Side-chain replacements in a nanobody against a DUF4440 protein

The starting design is a 125-residue nanobody that sets all three CDR loops against a helix and a neighbouring strand of its target, a DUF4440 domain-containing protein from Alphaproteobacteria. All structures and binding effects here are computed, and none has been measured.

Target sequence: MNNHDAKELLRVYEQYMACFLANDMDGINSLVTFPITYIADGQAKQLYSFPITPKEMMESKAWDTTIDVQTHVHGVNSSKGHIVSSGTRIRKDQSIIEKYTAFYAFTKTNNCWKMFAISDVILDLQVS

Starting design: EVQLVESGGGLVQPGGSLRLSCAASGFTSIFSIIAWFRQAPGKEREGVSGINPHQGRTYYADSVKGRFTISSDNAKNTVYLQMNSLRPEDTAVYYCAREDYPLTKDLDPFEPDYWGKGTLVTVSS

In silico complex, binder last:
Amino acid sequence: MNNHDAKELLRVYEQYMACFLANDMDGINSLVTFPITYIADGQAKQLYSFPITPKEMMESKAWDTTIDVQTHVHGVNSSKGHIVSSGTRIRKDQSIIEKYTAFYAFTKTNNCWKMFAISDVILDLQVS
Amino acid sequence: EVQLVESGGGLVQPGGSLRLSCAASGFTSIFSIIAWFRQAPGKEREGVSGINPHQGRTYYADSVKGRFTISSDNAKNTVYLQMNSLRPEDTAVYYCAREDYPLTKDLDPFEPDYWGKGTLVTVSS
Repeated sequence: MNNHDAKELLRVYEQYMACFLANDMDGINSLVTFPITYIADGQAKQLYSFPITPKEMMESKAWDTTIDVQTHVHGVNSSKGHIVSSGTRIRKDQSIIEKYTAFYAFTKTNNCWKMFAISDVILDLQVS
Repeated sequence: EVQLVESGGGLVQPGGSLRLSCAASGFTSIFSIIAWFRQAPGKEREGVSGINPHQGRTYYADSVKGRFTISSDNAKNTVYLQMNSLRPEDTAVYYCAREDYPLTKDLDPFEPDYWGKGTLVTVSS
């Protein structure tokens, strides 16, 4: 794994996270190649808008923030890279909404990394 | 410009305690690790402890586990190393270091982007 490419990809992912936390959809869209492939519920869909927005997450799940985030590069070369990130979504009262893991595929064209596929998994929670 | 400024070094008797501070300026990434290294005279510099201030994850060398505690105060952009039960072999110049996009979870390898100037800790009767 090329360390320079891996660190550059982490920097791009950090930009995506910052835009997500700021509800900056123009910023998110600038980091995406459309159509983006969204893989969920046993289906792969080509979308011309970003499928996971902070506004919808707040409205549908009462999402406040995400904790226990772990992010790793799982392969990268000069033109393509994979990131896996996991976290715990919580409400304002710190109760847990869900834990997830998400896979992101990025492509580098014109010396610019952009996301072109995303697949997430909502993990089962255990009570005790 | 990123600067790391260590403080809190000094002379202490064996069994004593010191608290080192690393005041950091500049932007950190959510992945940044801030770590302490030390170098005794005639020896290679070695990793002591590290922390990701955003995630709270900590790392310790085996030689200091149970005696040293690393922590951060994000409001002050400062990382602390509490050193208890000090021994003469802890005598060294202690350096603060920072890597913004580390690719490993441990301090080996740790490839800092920035280093402080160091603070001397002497453990002697």

Numbering is sequential along each chain and follows no antibody scheme. In CDR1, Phe31 lies against target Leu10, Tyr13, Glu14 and Thr71, while Ile30 touches Glu14 and hydrogen-bonds to it through the backbone. In CDR2, Gln55 bonds to the backbone of target Val69. In CDR3, Glu99 forms a salt bridge with target Lys7, and Leu103 rests on Asn3, Ala6 and Lys7. Binder Tyr101 covers target Lys7, Leu10, Arg11 and Glu14, hydrogen-bonding to the last.

Should the binder carry F31Y/Q55H, its predicted affinity falls sharply. This candidate has no reliable pose, so its contacts are unknown. The added hydroxyl may crowd the site around target Leu10 and Tyr13, or histidine may miss glutamine's bond to Val69.

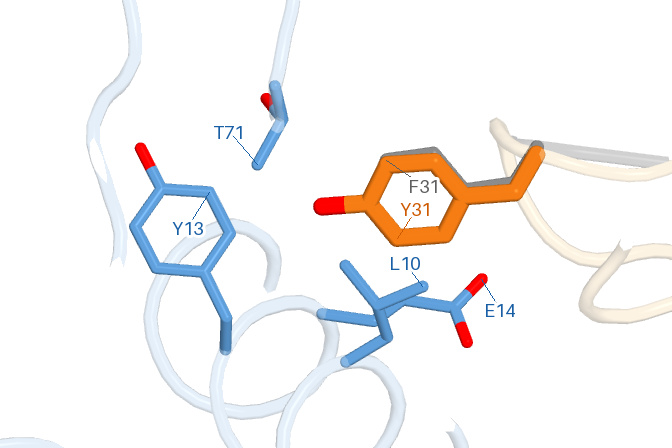
F31Y overlaid on the earlier pose, with the old side chain gray, the new one orange, and target Leu10, Tyr13, Glu14 and Thr71 blue. The close-ups each come from a single predicted structure, whose polar contacts are dashed; some don't hold up in repeat predictions, and the text doesn't count them.

According to the structural model, I30Q/E111R greatly decreases binding. The binder cannot be placed with confidence. Glutamine puts a polar group where isoleucine lay against target Glu14, and arginine reverses a CDR3 charge near target Lys7, possibly repelling it.

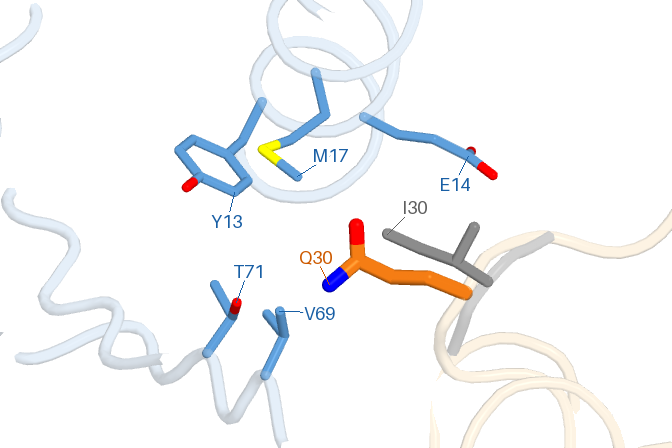
I30Q overlaid on the earlier pose, near target Tyr13, Glu14 and Met17.

What R57N/P102A produces is tighter predicted binding, and this candidate becomes the running best. Binder Arg57 only grazed target Gln70, whereas the shorter, neutral asparagine hydrogen-bonds to it. Binder Lys105 also gains a bond to Gln70, and Ala102 brushes target Leu10 as proline did. The new bonds plausibly help, though neither replacement is tested alone.

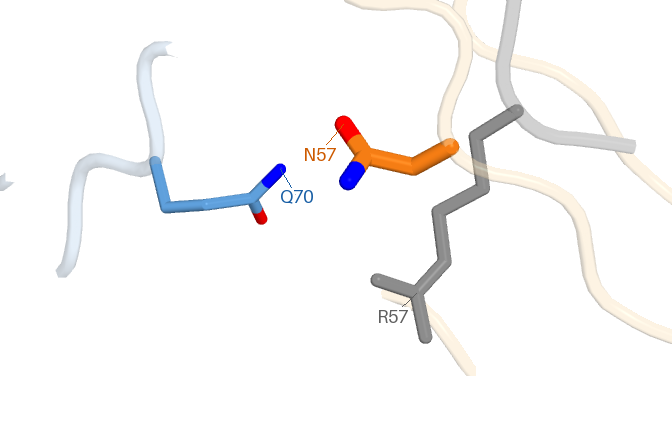
R57N beside target Gln70.

With F31G/A102S, modelled binding deteriorates severely versus the running best. No dependable pose emerges. Glycine removes the ring that spans the target's helix and strand, and may loosen CDR1. Serine adds polarity near target Leu10 and could share the blame.

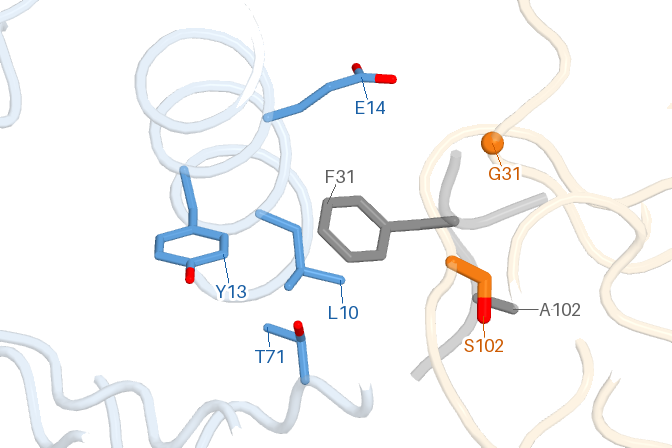
F31G/A102S overlaid on the earlier pose, with target Leu10, Tyr13, Glu14 and Thr71.

As for D100Y/L103I, the binder is predicted to bind far worse, and its placement is uncertain. Tyrosine removes a negative charge at the edge of target Lys7. Isoleucine branches closer to the backbone than leucine and may fit less well over target Asn3, Ala6 and Lys7.

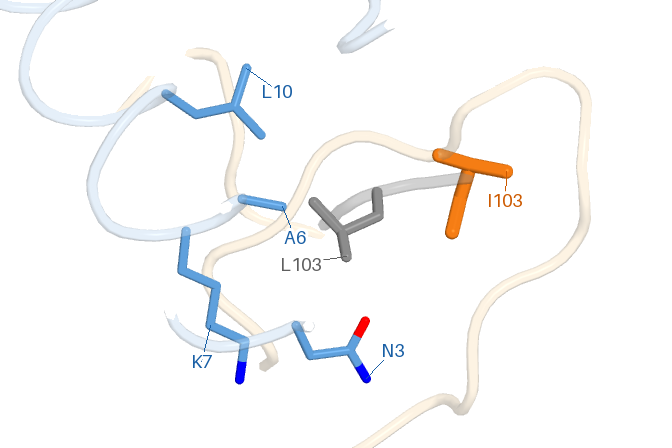
L103I with target Asn3, Ala6, Lys7 and Leu10.

In terms of computed binding, I33L/N52S is an improvement, and both replacements are kept. Neither CDR1 position 33 nor CDR2 position 52 holds a lasting target contact before or after. Elsewhere, binder Gln55 gains hydrogen bonds from its backbone to target Gln70 and from its side chain to the backbone of Thr71, while binder Lys105 loses its Gln70 bond. The benefit may come indirectly, through loop shape.

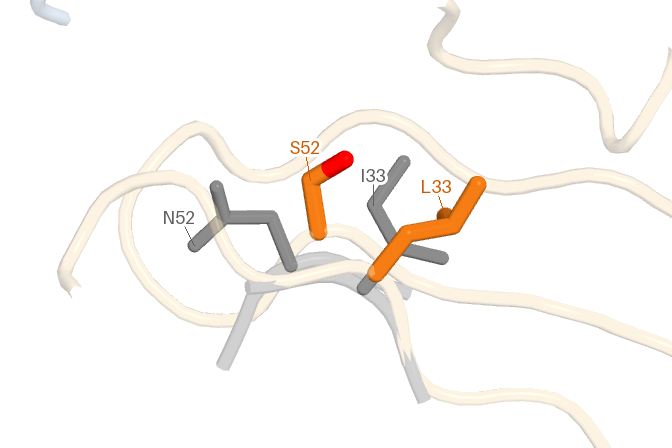
I33L/N52S, with no target residue near enough to draw.

Should the binder carry F31P/Y101W, its expected affinity drops steeply. Both aromatics facing target Leu10 and Glu14 change, and no trustworthy pose remains. Proline gives up the flat ring and constrains the backbone, while tryptophan is bulkier than tyrosine and lacks its hydroxyl for bonding to Glu14.

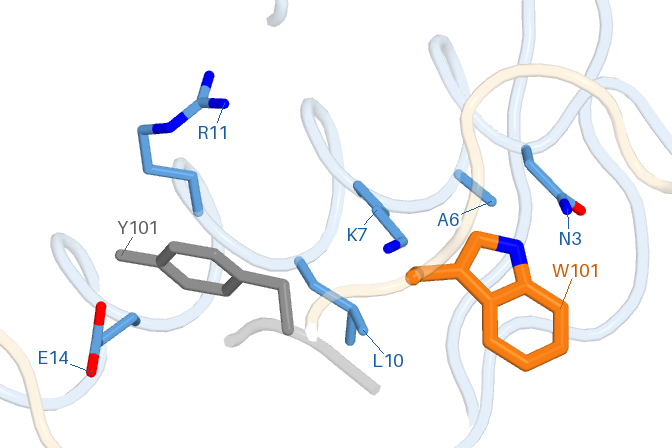
Y101W overlaid on the earlier pose, near target Lys7, Leu10, Arg11 and Glu14.

According to the model, Q55S/E111G decreases binding by a large margin. Binder Gln55 lay against target Gln70 and bonded to it and Thr71, but serine, probably too short, only skims Val69 and Gln70. Binder Gly111 gains a backbone hydrogen bond to target Lys7, which apparently cannot offset the lost strand contacts, the lost charge, or both.

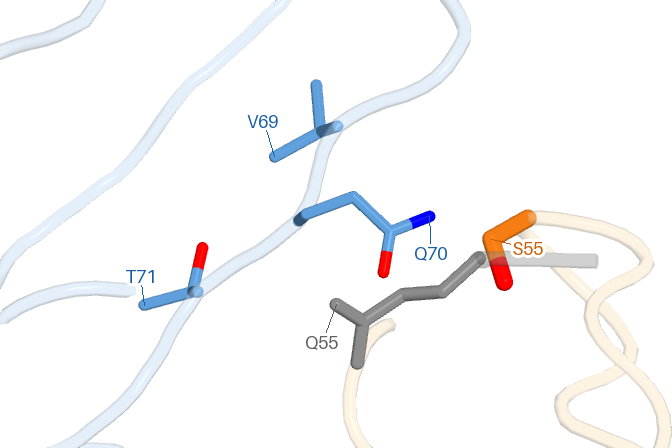
Q55S with target Val69, Gln70 and Thr71.

What S29Y/F31W produces is much weaker predicted binding, with no credible placement. Binder Ser29 hydrogen-bonds to target Glu14 in the running best, and tyrosine would carry that hydroxyl much farther out. Tryptophan may also overfill the space that binder Phe31 occupied.

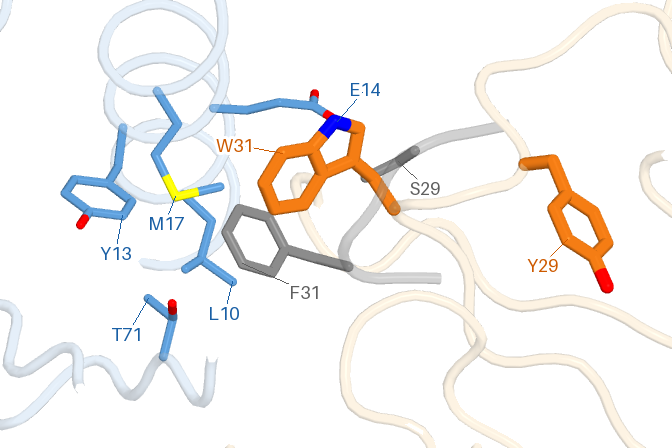
S29Y/F31W overlaid on the earlier pose, with target Leu10, Tyr13, Glu14, Met17 and Thr71.

With E111L alone, computed binding deteriorates versus the running best. Glutamate lightly touched target Asn3 and Lys7, while leucine keeps no regular contact. This suggests that a negative charge near Lys7 helps even without a close salt bridge.

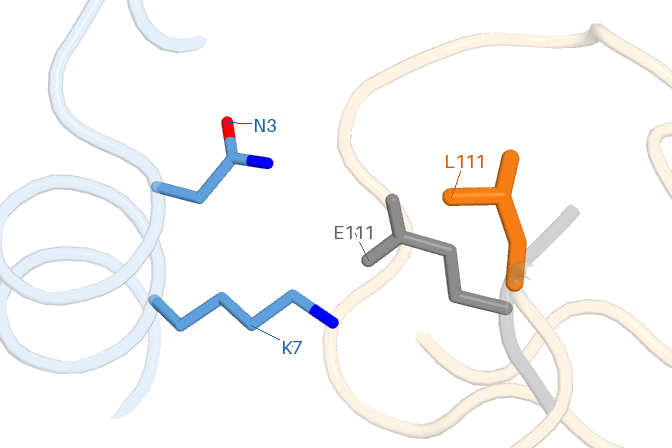
E111L with target Asn3 and Lys7.

As for I34V/E111D, the binder ends up binding better in the model, and the pair carries forward. Aspartate keeps the negative charge on a shorter side chain and still grazes target Lys7. Binder Val34, like isoleucine before it, makes no sustained target contact, but binder Lys105 now leans on target His72. Which replacement brings the gain is unresolved.

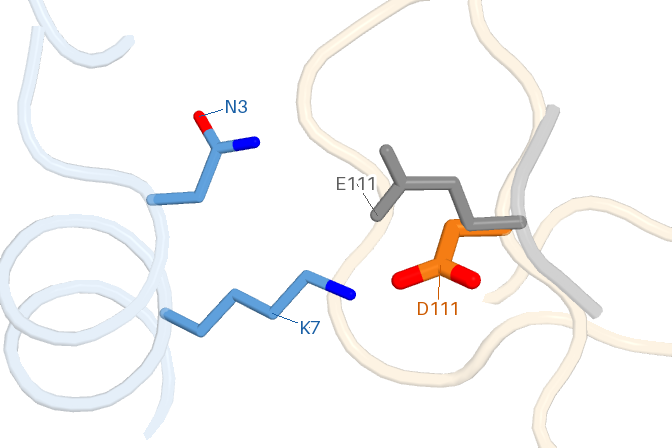
E111D with target Asn3 and Lys7.

In terms of predicted binding, F27V/F31M is a large step backward. Methionine still meets target Leu10, Tyr13 and Glu14 but loses Thr71, so a flexible chain seems to span helix and strand less well than the ring. Binder Ile30 also loses a contact with target Met17. Valine at 27 gives up a faint touch on Glu14 and may contribute too.

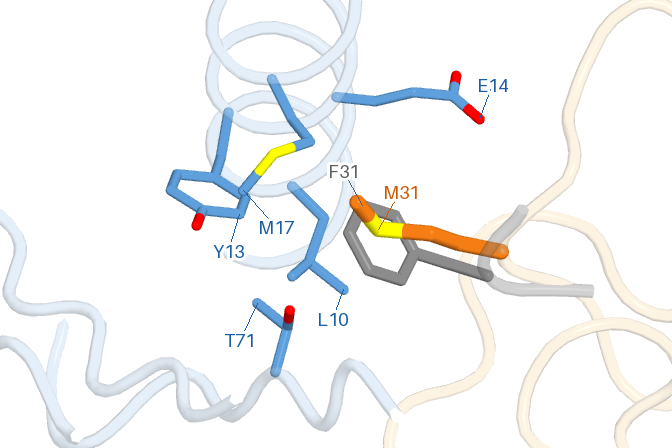
F31M with target Leu10, Tyr13, Glu14, Met17 and Thr71.

Should the binder carry S29T, its predicted affinity rises, making this candidate the running best. Both side chains hydrogen-bond to target Glu14, so the contacts do not explain the gain. Threonine's methyl group may help hold the hydroxyl in position.

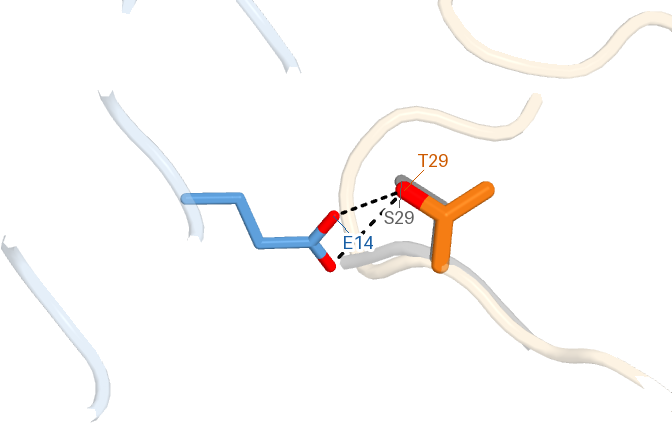
S29T beside target Glu14.

With T29P/K105F, modelled binding deteriorates. Proline has no hydrogen-bond donor and merely brushes target Glu14. Binder Lys105 lay along target His72 and bonded to it and to the Thr71 backbone, whereas phenylalanine hardly reaches His72. Binder Phe31 gains contact with target Met17, but the lost polar bonds probably outweigh it.

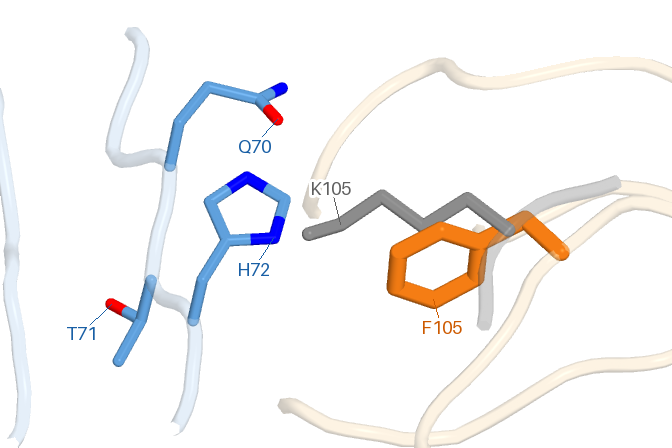
K105F with target Gln70, Thr71 and His72.

As for T29N/Y101L, the binder is expected to bind far worse, and its pose is unresolved. Both replacements remove hydroxyls from residues that bonded to target Glu14. Leucine also lacks the broad ring that lay across target Lys7, Leu10 and Arg11.

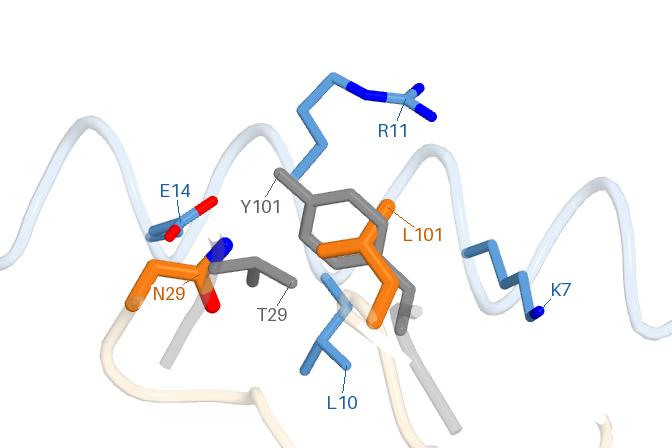
T29N/Y101L with target Lys7, Leu10, Arg11 and Glu14.

In terms of computed binding, D100R/L103F is a major step backward, leaving no reliable pose. Binder Asp100 bonded to target Lys7 through its backbone, and arginine would bring a like charge near that lysine. Phenylalanine may be too large for leucine's place on target Asn3 and Ala6.

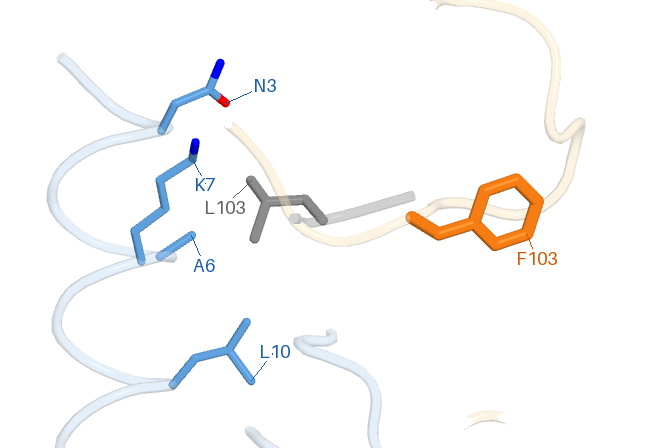
L103F overlaid on the earlier pose, with target Asn3, Ala6, Lys7 and Leu10.

The best design overall carries S29T/I33L/I34V/N52S/R57N/P102A/E111D. It is predicted to bind far better than the start, with a confidently modelled interface.

Final design: EVQLVESGGGLVQPGGSLRLSCAASGFTTIFSLVAWFRQAPGKEREGVSGISPHQGNTYYADSVKGRFTISSDNAKNTVYLQMNSLRPEDTAVYYCAREDYALTKDLDPFDPDYWGKGTLVTVSS

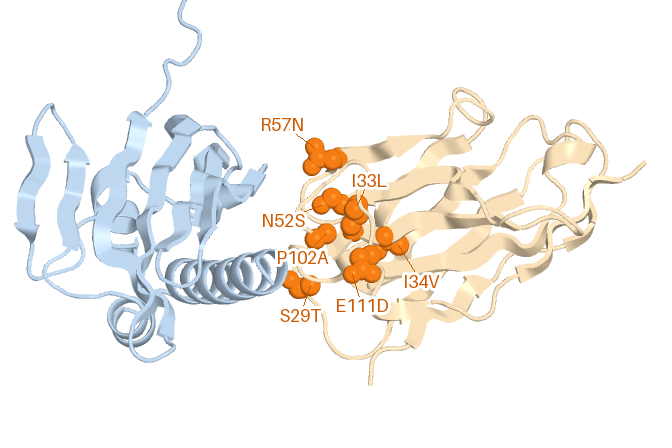
The final complex, with the target pale blue, the binder pale orange, and side chains that differ from the start as orange spheres.

On the target's helix, the predictions favor binder Phe31 and Tyr101 over Leu10 and Glu14, Ile30 against Glu14 and Met17, and Leu103 on Asn3 and Ala6. Target Glu14 is best met by hydrogen-bond donors, here binder Thr29, Tyr101 and the Ile30 backbone. Target Lys7 appears to prefer acidic neighbours, supplied by binder Glu99, Asp100 and Asp111, with the clearest evidence at position 111. Along the target's strand, from Gln70 to His72, the predictions favor long polar side chains such as binder Gln55 and Lys105.

The predictions argue against removing negative charge near target Lys7, stripping donors from around Glu14 or the strand, and reshaping binder positions 31, 101 and 103, although those three are only ever changed alongside another position. The predicted gains come from replacements around and behind these central contacts that leave the central side chains in place.